Nanobody substitutions on a bacterial DUF2620 domain

Our target is a DUF2620 domain-containing protein from bacteria, possibly one domain of a longer chain. Residues in both chains are numbered sequentially along the sequences shown, not by an antibody scheme.

Target sequence: MRVAIGGMKKPEMEAAIKRADSTIETVITTDIGAVPMLESGEVDYYFGACESGGGAAISILIGMIGYGKCCTVAKNGGQVNPEVIQKFIKDGKIVFGMAHDSIEKAVPVLVEALINAQ

The site mixes helix, strand and loop. Its nonpolar part includes Ile32, Ala56, Ala57, Ile60, Ile62 and Met64, interrupted by Ser59 and several glycines. Around it sit charges: Lys10 and Lys75 are positive, Asp31 and Glu51 negative.

The binder is a nanobody, a single antibody domain with three variable loops, CDR1 to CDR3.

Starting binder sequence: EVQLVESGGGLVQAGGSLRLSCAASGFTFSLPIVTWYRQAPGKEREWVAAITSSGRTFYADSVKGRFTISRDNSKNTVYLQMNSLKPEDTAVYYCNVYEDSVDKDSAEYWGQGTQVTVSS

Predicted complex (target, then binder):
């Protein structure tokens, strides 16, 4: 599994991914930079953080990759729902946005769901 | 010091048009990516349209063909021309500036919003 990282707090996101599964390969990039990596299969997924979890980190990816492949998994102060995340993955989501204060609680749930869907 | 101010909202009958503006101040560069979002009462915030620094545009399916996003870099302003308005377009419209970078902290700015009300 290979994950492109964009948005805010990129080193913190990378650390959270590696704590969840140390075998995951990570690439630090940007929202725009991730597009060719996703299209070529260089990376399998994109994780991006923003301030509110309102979609800013994935905004351009919605336009360039498609609305059907993008979702938000956690907002500021919001809960992380494993069942909602599992449905996103079943529906073919590959671009995952989250609030930057939710990285530590959201990333373990998201990574576990991605692994289990294999 | 960075501020985004939306304007141009109002009350309009179905089938009508409005032009929203998002004016930016406090930037020392051209606006990077600008996105319009909207939020109706009791609903999740919805992505509407985006424009890149190079002028490439993207639209949600629900507004494609009716809305046009554009930018005027000399005024640091992005516009949303909304035609053939429907009651379901009623919302507060927000502009967002998001700059993603590998060599400095990413930046996120939001305006306070402008109300659009479409009567049937």
């Amino acid at each position: 599994m290979r994950v492109a990282i964009g948005g805010m707090k990129k080193p913190e996101m990378e650390a959270a991914i590696k704590r969840a599964d140390s075998t995951i390969e990570t690439v630090i990039t940007t929202d725009i930079g991730a597009v060719p990596m996703l299209e070529s299969g260089e990376v399998d997924y994109y994780f991006g953080a923003c301030e509110s979890g309102g979609g800013a980190a994935i905004s351009i990816l919605i336009g360039m990759i498609g609305y059907g492949k993008c979702c938000t998994v956690a907002k500021n102060g919001g809960q992380v729902n494993p069942e909602v995340i599992q449905k996103f993955i079943k529906d073919g989501k590959i671009v995952f946005g989250m609030a930057h204060d939710s990285i530590e609680k959201a990333v373990p749930v998201l990574v576990e769901a991605l692994i289990n869907a294999q | 010091e960075v501020q985004l101010v939306e304007s141009g909202g109002g009350l309009v009958q179905a089938g009508g048009s409005l032009r929203l503006s998002c004016a930016a101040s406090g930037f020392t560069f051209s606006l990077p990516i600008v996105t319009w979002y909207r939020q109706a009462p009791g609903k999740e915030r919805e992505w509407v349209a985006a424009i890149t620094s190079s002028g490439r545009t993207f639209y949600a399916d629900s507004v494609k063909g009716r809305f046009t996003i554009s930018r005027d870099n000399s005024k640091n302003t992005v516009y949303l021309q909304m035609n053939s308005l429907k009651p379901e377009d009623t919302a507060v419209y927000y502009c967002n500036v998001y700059e993603d970078s590998v060599d400095k902290d990413s930046a996120e700015y939001w305006g306070q919003g402008t109300q659009v009300t479409v009567s049937s």

In the starting model, the binder's Ile33 (CDR1) and Phe58 (CDR2) cover the target's Ile60, and Phe58 also reaches Met64. Framework Trp47 lies over Ser59, Ile62 and Gly63. In CDR3, Tyr98 rests on Ala56 and Ala57, while Asp100 forms a salt bridge with Lys10. Framework Glu44 does the same with Lys75.

Structures and verdicts alike are computed: each call on binding rests on a score for a predicted interface, not on a laboratory measurement.

1. The first mutant is I33S/S101Q, one substitution in CDR1 and one in CDR3. With I33S/S101Q installed, the nanobody is predicted to prove a superior binder. Ile33 touches the target's Ile32 and Ile60; Ser33 keeps only Ile60. At 101, the backbone hydrogen bond to Lys10 persists whichever side chain is present. Tyr37 also gains contact with Ser59. The contacts don't say which substitution helps, so the pair shares the credit. Both are carried forward.

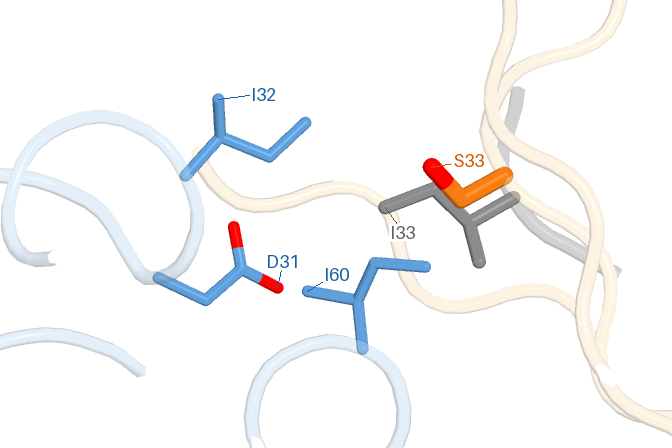
Close-up of I33S, old side chain gray and new one orange, with target residues Asp31, Ile32 and Ile60 in blue. Each close-up shows one of several predicted models, with close polar atoms joined by dashes; some don't hold up in repeat predictions, and the text doesn't count them.

2. Next comes T52F/F58Y, both in CDR2. When T52F/F58Y is introduced into the best design so far, predicted binding to the target declines sharply. Phe52 keeps the old threonine's contact with Ile60 and adds Met64. Tyr58, however, holds only Gly63, where Phe58 also covers Ile60 and Met64. A likely reason is that tyrosine's polar hydroxyl suits this greasy patch less well, but the pair doesn't separate the two effects. The best design so far stays as it was.

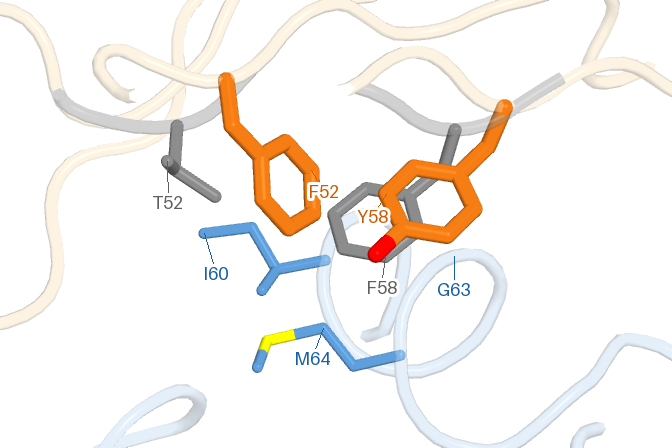
Close-up of T52F and F58Y, with target residues Ile60, Gly63 and Met64.

3. Now a single CDR3 substitution, Q101D. Model output for Q101D: essentially unaltered binding to the target. Asp101 makes the same backbone hydrogen bond to Lys10 that Gln101 does. That bond doesn't depend on the side chain, which probably explains the tolerance. Asp105 loses a hydrogen bond to the backbone of Lys9, and Asn96 gains contact with Ala56. Gln101 stays.

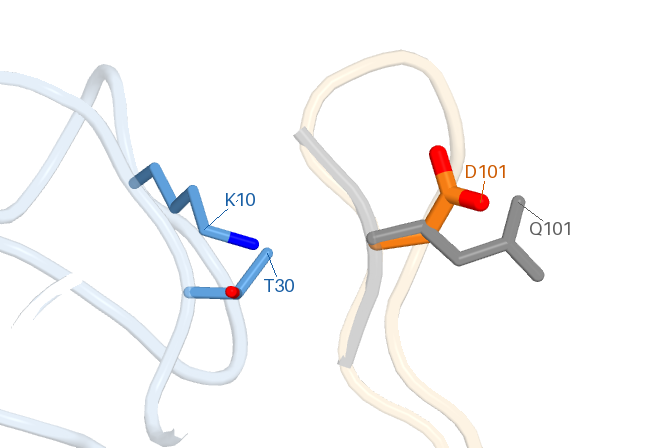
Close-up of Q101D, with target residues Lys10 and Thr30.

4. The next mutant is T35L/S106Y, joining CDR1 and CDR3. With T35L/S106Y installed, the nanobody is predicted to prove a far inferior binder. Leu35 still touches Ser59, as Thr35 does. Ser106 sits against Gly7 and Met8 and hydrogen-bonds to the backbone of Gly7; Tyr106 has no steady contact with the target. Tyrosine may simply be too bulky there, though Leu35 could share the blame. Neither substitution is kept.

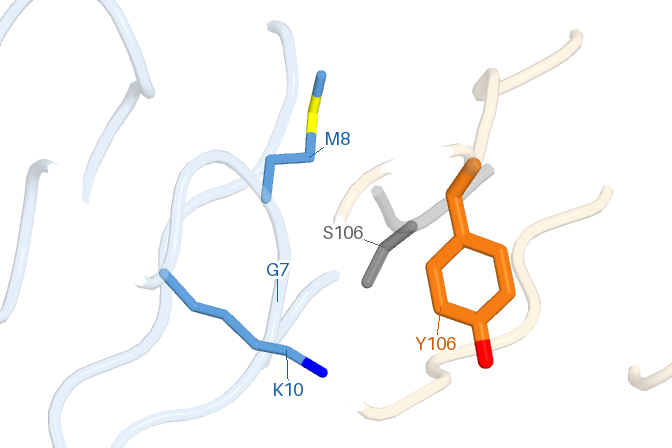
Close-up of S106Y, with target residues Gly7, Met8 and Lys10.

5. We return to CDR2 with F58I alone. When F58I is introduced into the best design so far, predicted binding to the target falls steeply. Phe58 spans Ile60, Gly63 and Met64, while Ile58 retains only Gly63. Isoleucine is nonpolar too, so the likelier problem is its smaller size and lack of an aromatic ring. Arg56 picks up Met64, evidently without making good the loss. Phe58 remains.

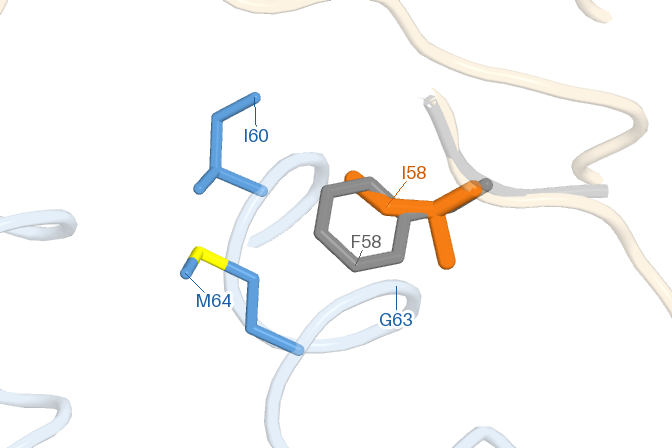
Close-up of F58I, with target residues Ile60, Gly63 and Met64.

6. Here the mutant is T35D/Y98F, in CDR1 and CDR3. Model output for T35D/Y98F: severely impaired binding to the target. Asp35 hydrogen-bonds to Ser59, but Trp47 loses its hydrogen bond to that residue's backbone. Phe98 keeps the broad contact around Ala56 and Ala57, yet without a hydroxyl it gives up Tyr98's hydrogen bonds to the backbones of Met8 and Ala49. Either change could contribute, and this mutant can't divide the cost. Thr35 and Tyr98 stay.

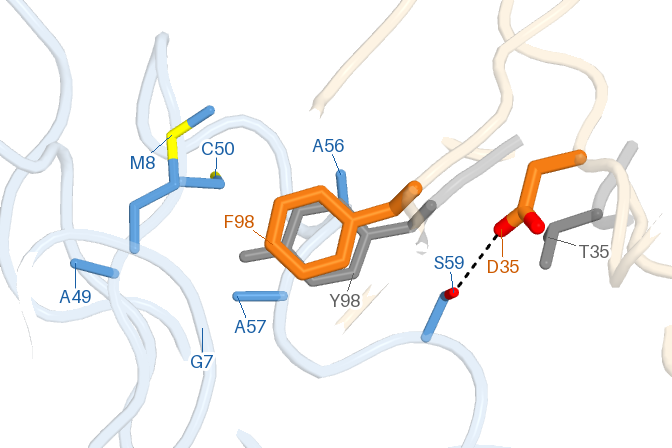
Close-up of T35D and Y98F, with target residues Gly7, Met8, Ala49, Cys50, Ala56, Ala57 and Ser59.

7. The following substitution, N96I, lies at the start of CDR3. With N96I installed, the nanobody is predicted to prove a superior binder. Asn96 only grazes Ala56 and Ser59, and Ile96 only grazes Ala56, so direct contact explains little. A nonpolar side chain probably suits the neighbourhood of Ala56 better than a polar amide. Elsewhere, Lys104 gains a backbone hydrogen bond to Lys10, while Trp47 loses its packing on Ser59. Ile96 is carried forward.

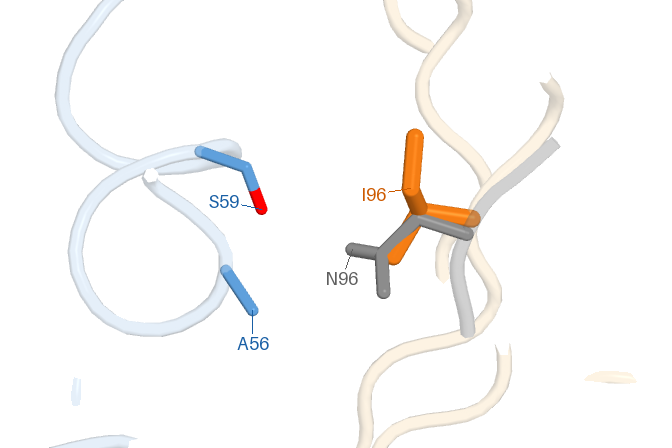
Close-up of N96I, with target residues Ala56 and Ser59.

8. Two CDR3 substitutions come together in I96L/K104R. When I96L/K104R is introduced into the best design so far, predicted binding to the target improves. Leu96 now packs properly against Ala56, which Ile96 only brushes. Arg104 preserves the backbone hydrogen bond to Lys10, and its side chain keeps lysine's positive charge. Better nonpolar contact at 96 is a plausible reason, but the pair isn't separated. Both substitutions are carried forward.

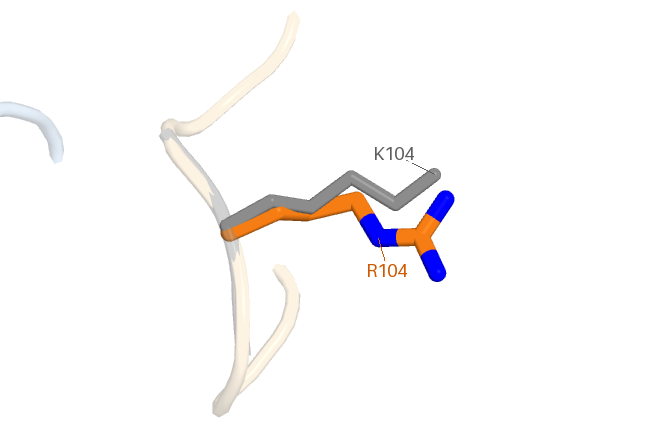
Close-up of K104R, where no target residue is close enough to be drawn.

9. Still in CDR3, we try Y98R/Q101L. Model output for Y98R/Q101L: impaired binding to the target. Tyr98 lies against Asp31, Ala56 and Ala57. Arg98 keeps both alanines and adds a salt bridge with Asp31, so opposite charges do meet. Leu101 retains the backbone hydrogen bond to Lys10, but Arg104 loses its own. The new salt bridge evidently doesn't offset the mutant's other costs, whose source remains unclear. Tyr98 and Gln101 stay.

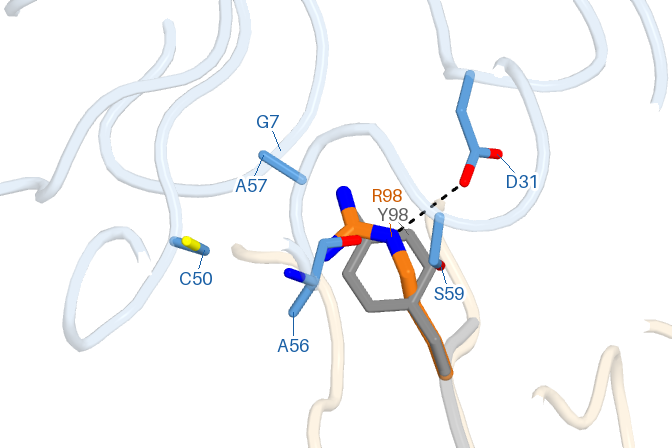
Close-up of Y98R, with target residues Gly7, Asp31, Cys50, Ala56, Ala57 and Ser59.

10. The next CDR3 pair is L96N/V102I. With L96N/V102I installed, the nanobody is predicted to prove a far inferior binder. Asn96 merely grazes Ala56 and Ser59, where Leu96 packs on Ala56. Ile102 keeps valine's contact with Thr29 and adds Thr30. Losing the nonpolar side chain at 96 is a reasonable suspect, but this mutant alone can't settle it. Leu96 and Val102 remain.

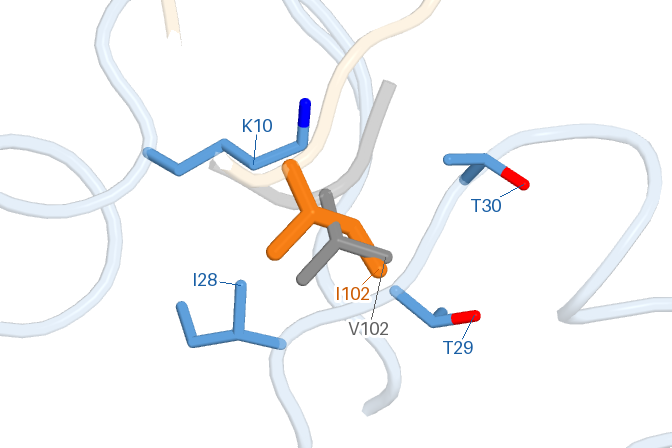
Close-up of V102I, with target residues Lys10, Ile28, Thr29 and Thr30.

11. Now L96N by itself. When L96N is introduced into the best design so far, predicted binding to the target again falls sharply. Leu96's packing on Ala56 shrinks to a graze, and Arg104 loses its backbone hydrogen bond to Lys10. Tyr98 gains a hydrogen bond to the backbone of Ala49, but that doesn't rescue the mutant. The polar amide alone is thus enough for a large predicted loss, probably because it suits this nonpolar spot poorly. Leu96 stays.

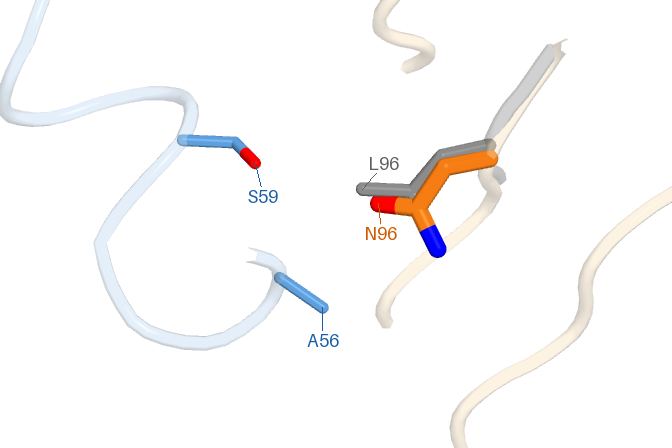
Close-up of L96N, with target residues Ala56 and Ser59.

12. This mutant, F58I/L96Y, links CDR2 and CDR3. Model output for F58I/L96Y: severely impaired binding to the target. Phe58 normally covers Gly63 and Met64, and Leu96 covers Ala56. For both replacements the model can't place the side chain reliably, so there are no contacts to interpret. F58I alone is already costly in an earlier background, so what Tyr96 adds is unknown. Phe58 and Leu96 stay.

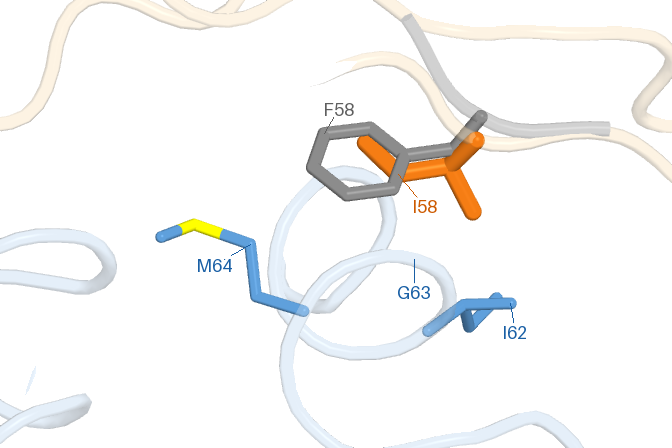
Close-up of F58I, with target residues Ile62, Gly63 and Met64.

13. Position 58 in CDR2 now receives glutamine, F58Q. With F58Q installed, the nanobody is predicted to prove an inferior binder. Gln58 keeps Gly63 but loses Met64, which Arg56 picks up instead. Tyr37 gains a hydrogen bond to Ser59. A polar, non-aromatic side chain is probably a poor substitute for phenylalanine beside Met64. Phe58 remains.

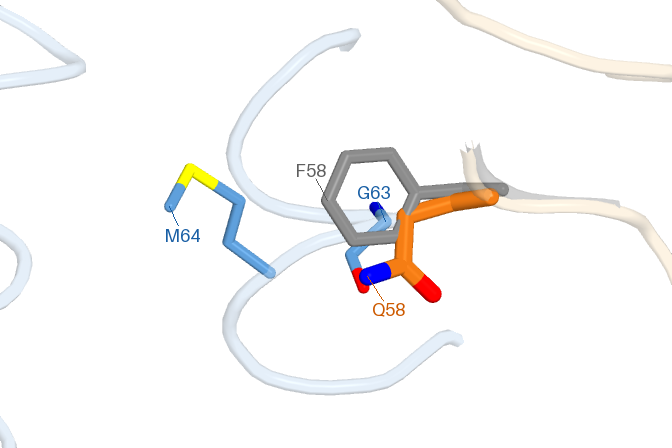
Close-up of F58Q, with target residues Gly63 and Met64.

14. In CDR3 we test Y98N alone. When Y98N is introduced into the best design so far, predicted binding to the target holds roughly steady. Tyr98 packs on Asp31, Ala56 and Ala57. Asn98 loses Ala57 but hydrogen-bonds to Asp31 and to the backbone of Ala56. The polar contacts plausibly compensate for the lost aromatic surface. With no clear gain, Tyr98 stays.

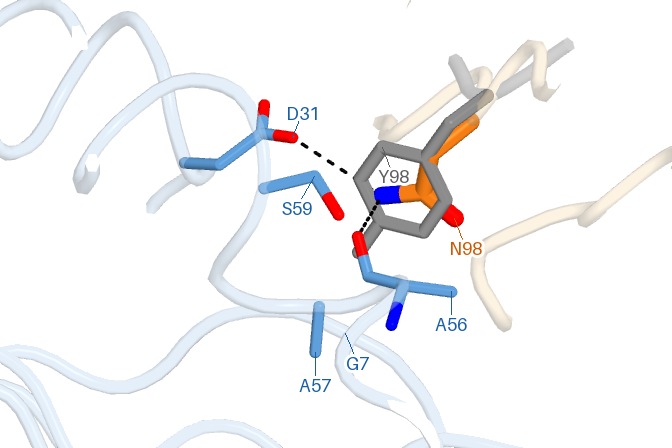
Close-up of Y98N, with target residues Gly7, Asp31, Ala56, Ala57 and Ser59.

15. Back in CDR1, T35D is now tested alone. Model output for T35D: severely impaired binding to the target. Thr35 packs on Ser59, whereas Asp35 only skims Ser59 and Ile60. Trp47 also loses its hydrogen bond to the backbone of Ser59. Aspartate brings a negative charge with no positive partner among its contacts, a likely reason for the loss. Thr35 stays.

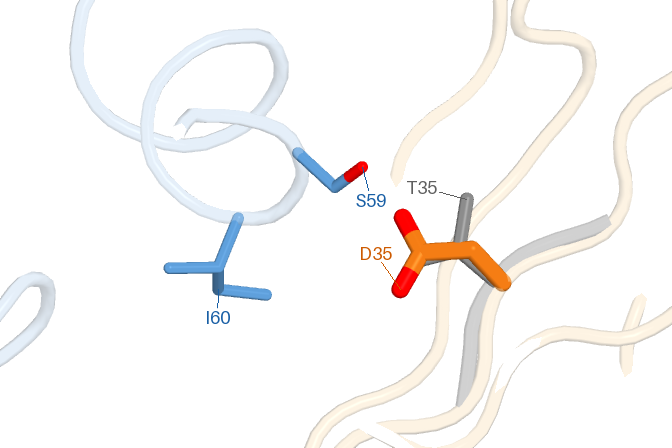
Close-up of T35D, with target residues Ser59 and Ile60.

16. The mutant A50W/Y98N combines CDR2 and CDR3. With A50W/Y98N installed, the nanobody is predicted to prove an inferior binder. Ala50 barely meets Ile60, while Trp50 spreads over Ile60, Gly63 and Met64. Yet Ser33 loses Ile60 and Thr35 loses Ser59. Since Y98N alone is roughly neutral in this same background, suspicion falls on Trp50, whose bulk may disturb its neighbours. Ala50 and Tyr98 stay.

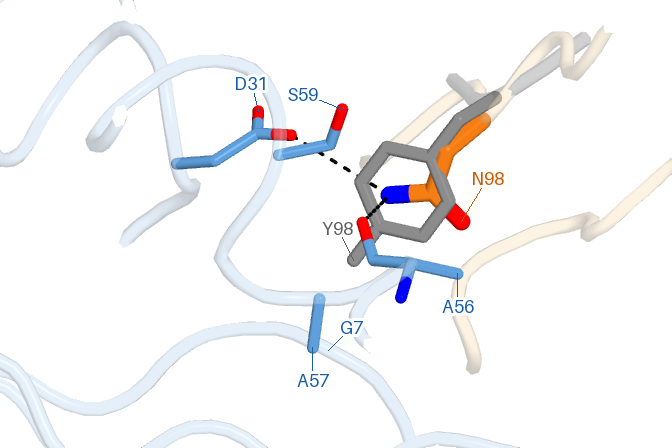
Close-up of Y98N, made alongside A50W, with target residues Gly7, Asp31, Ala56, Ala57 and Ser59.

17. Next is a small CDR1 substitution, S33T. When S33T is introduced into the best design so far, predicted binding to the target holds about steady. Thr33 touches Ile60 just as Ser33 does, and Phe58 also regains Ile60. The two side chains are both small and carry a hydroxyl, so similar behaviour is unsurprising. Ser33 stays.

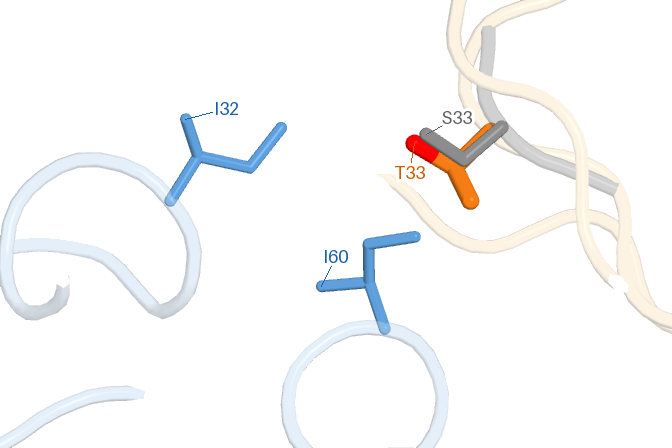
Close-up of S33T, with target residues Ile32 and Ile60.

18. Two lysines enter CDR3 in Y98K/R104K. Model output for Y98K/R104K: impaired binding to the target. Lys98 forms a salt bridge with Asp31 and hydrogen-bonds to the backbones of Ala56 and Ala57, but gives up Tyr98's aromatic surface. Lys104 only grazes Gly7 and Lys10, losing Arg104's backbone hydrogen bond to Lys10. The pair doesn't show which change costs more. Tyr98 and Arg104 stay.

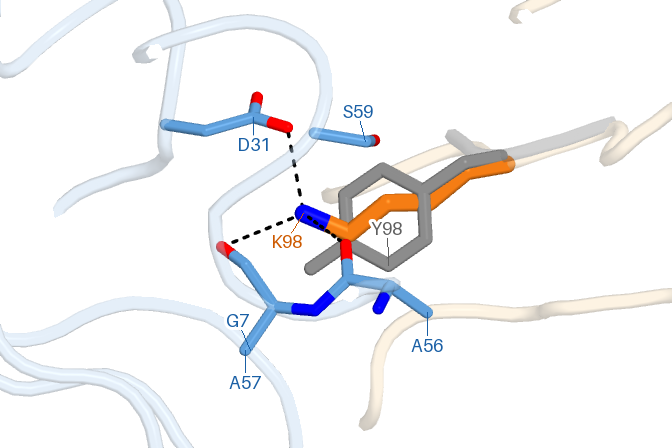
Close-up of Y98K, with target residues Gly7, Asp31, Ala56, Ala57 and Ser59.

19. Here the CDR3 mutant is L96N/V102D. With L96N/V102D installed, the nanobody is predicted to prove a far inferior binder. Asn96 again only grazes Ala56 and Ser59. Asp102 skims Lys10 and Thr30, losing valine's packing on Thr29. L96N alone already carries a large predicted penalty, so the effect of Asp102 can't be read from this mutant. Leu96 and Val102 stay.

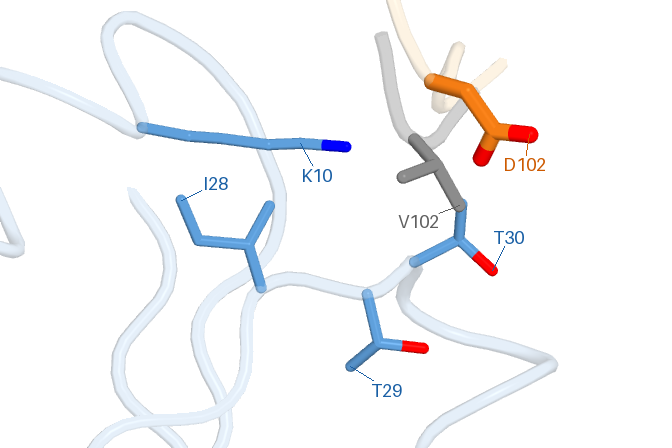
Close-up of V102D, with target residues Lys10, Ile28, Thr29 and Thr30.

The overall best is therefore the design from the eighth mutant. It carries I33S, N96L, S101Q and K104R relative to the start, and its predicted binding is far better.

Final binder sequence: EVQLVESGGGLVQAGGSLRLSCAASGFTFSLPSVTWYRQAPGKEREWVAAITSSGRTFYADSVKGRFTISRDNSKNTVYLQMNSLKPEDTAVYYCLVYEDQVDRDSAEYWGQGTQVTVSS

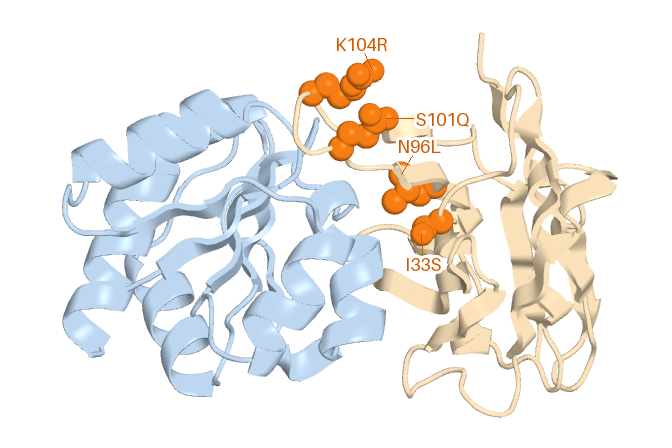
The whole final complex, target pale blue and binder pale orange, with side chains that differ from the start shown as orange spheres.

So what does this target want from a binder? Beside Gly63 and Met64, the predictions favor phenylalanine at 58: isoleucine and glutamine each lose ground alone, and tyrosine does so in a pair. Near Ala56, they favor a nonpolar side chain at 96, with leucine in the final design and asparagine clearly costly. At 35, by Ser59, they favor small, uncharged threonine over aspartate; leucine is tested only in a losing pair.

Position 33, facing Ile60, accepts serine or threonine. Position 98, near Asp31 and Ala56, accepts tyrosine or asparagine, while arginine and lysine appear only in weaker pairs, despite their salt bridges. At 101, glutamine and aspartate score alike, in keeping with a contact made by the backbone. Keep 50 small, since tryptophan there is the likely culprit in its pair. Asp100 with Lys10 and Glu44 with Lys75 pair opposite charges throughout the final model, but neither is tested by substitution, so their value remains an expectation.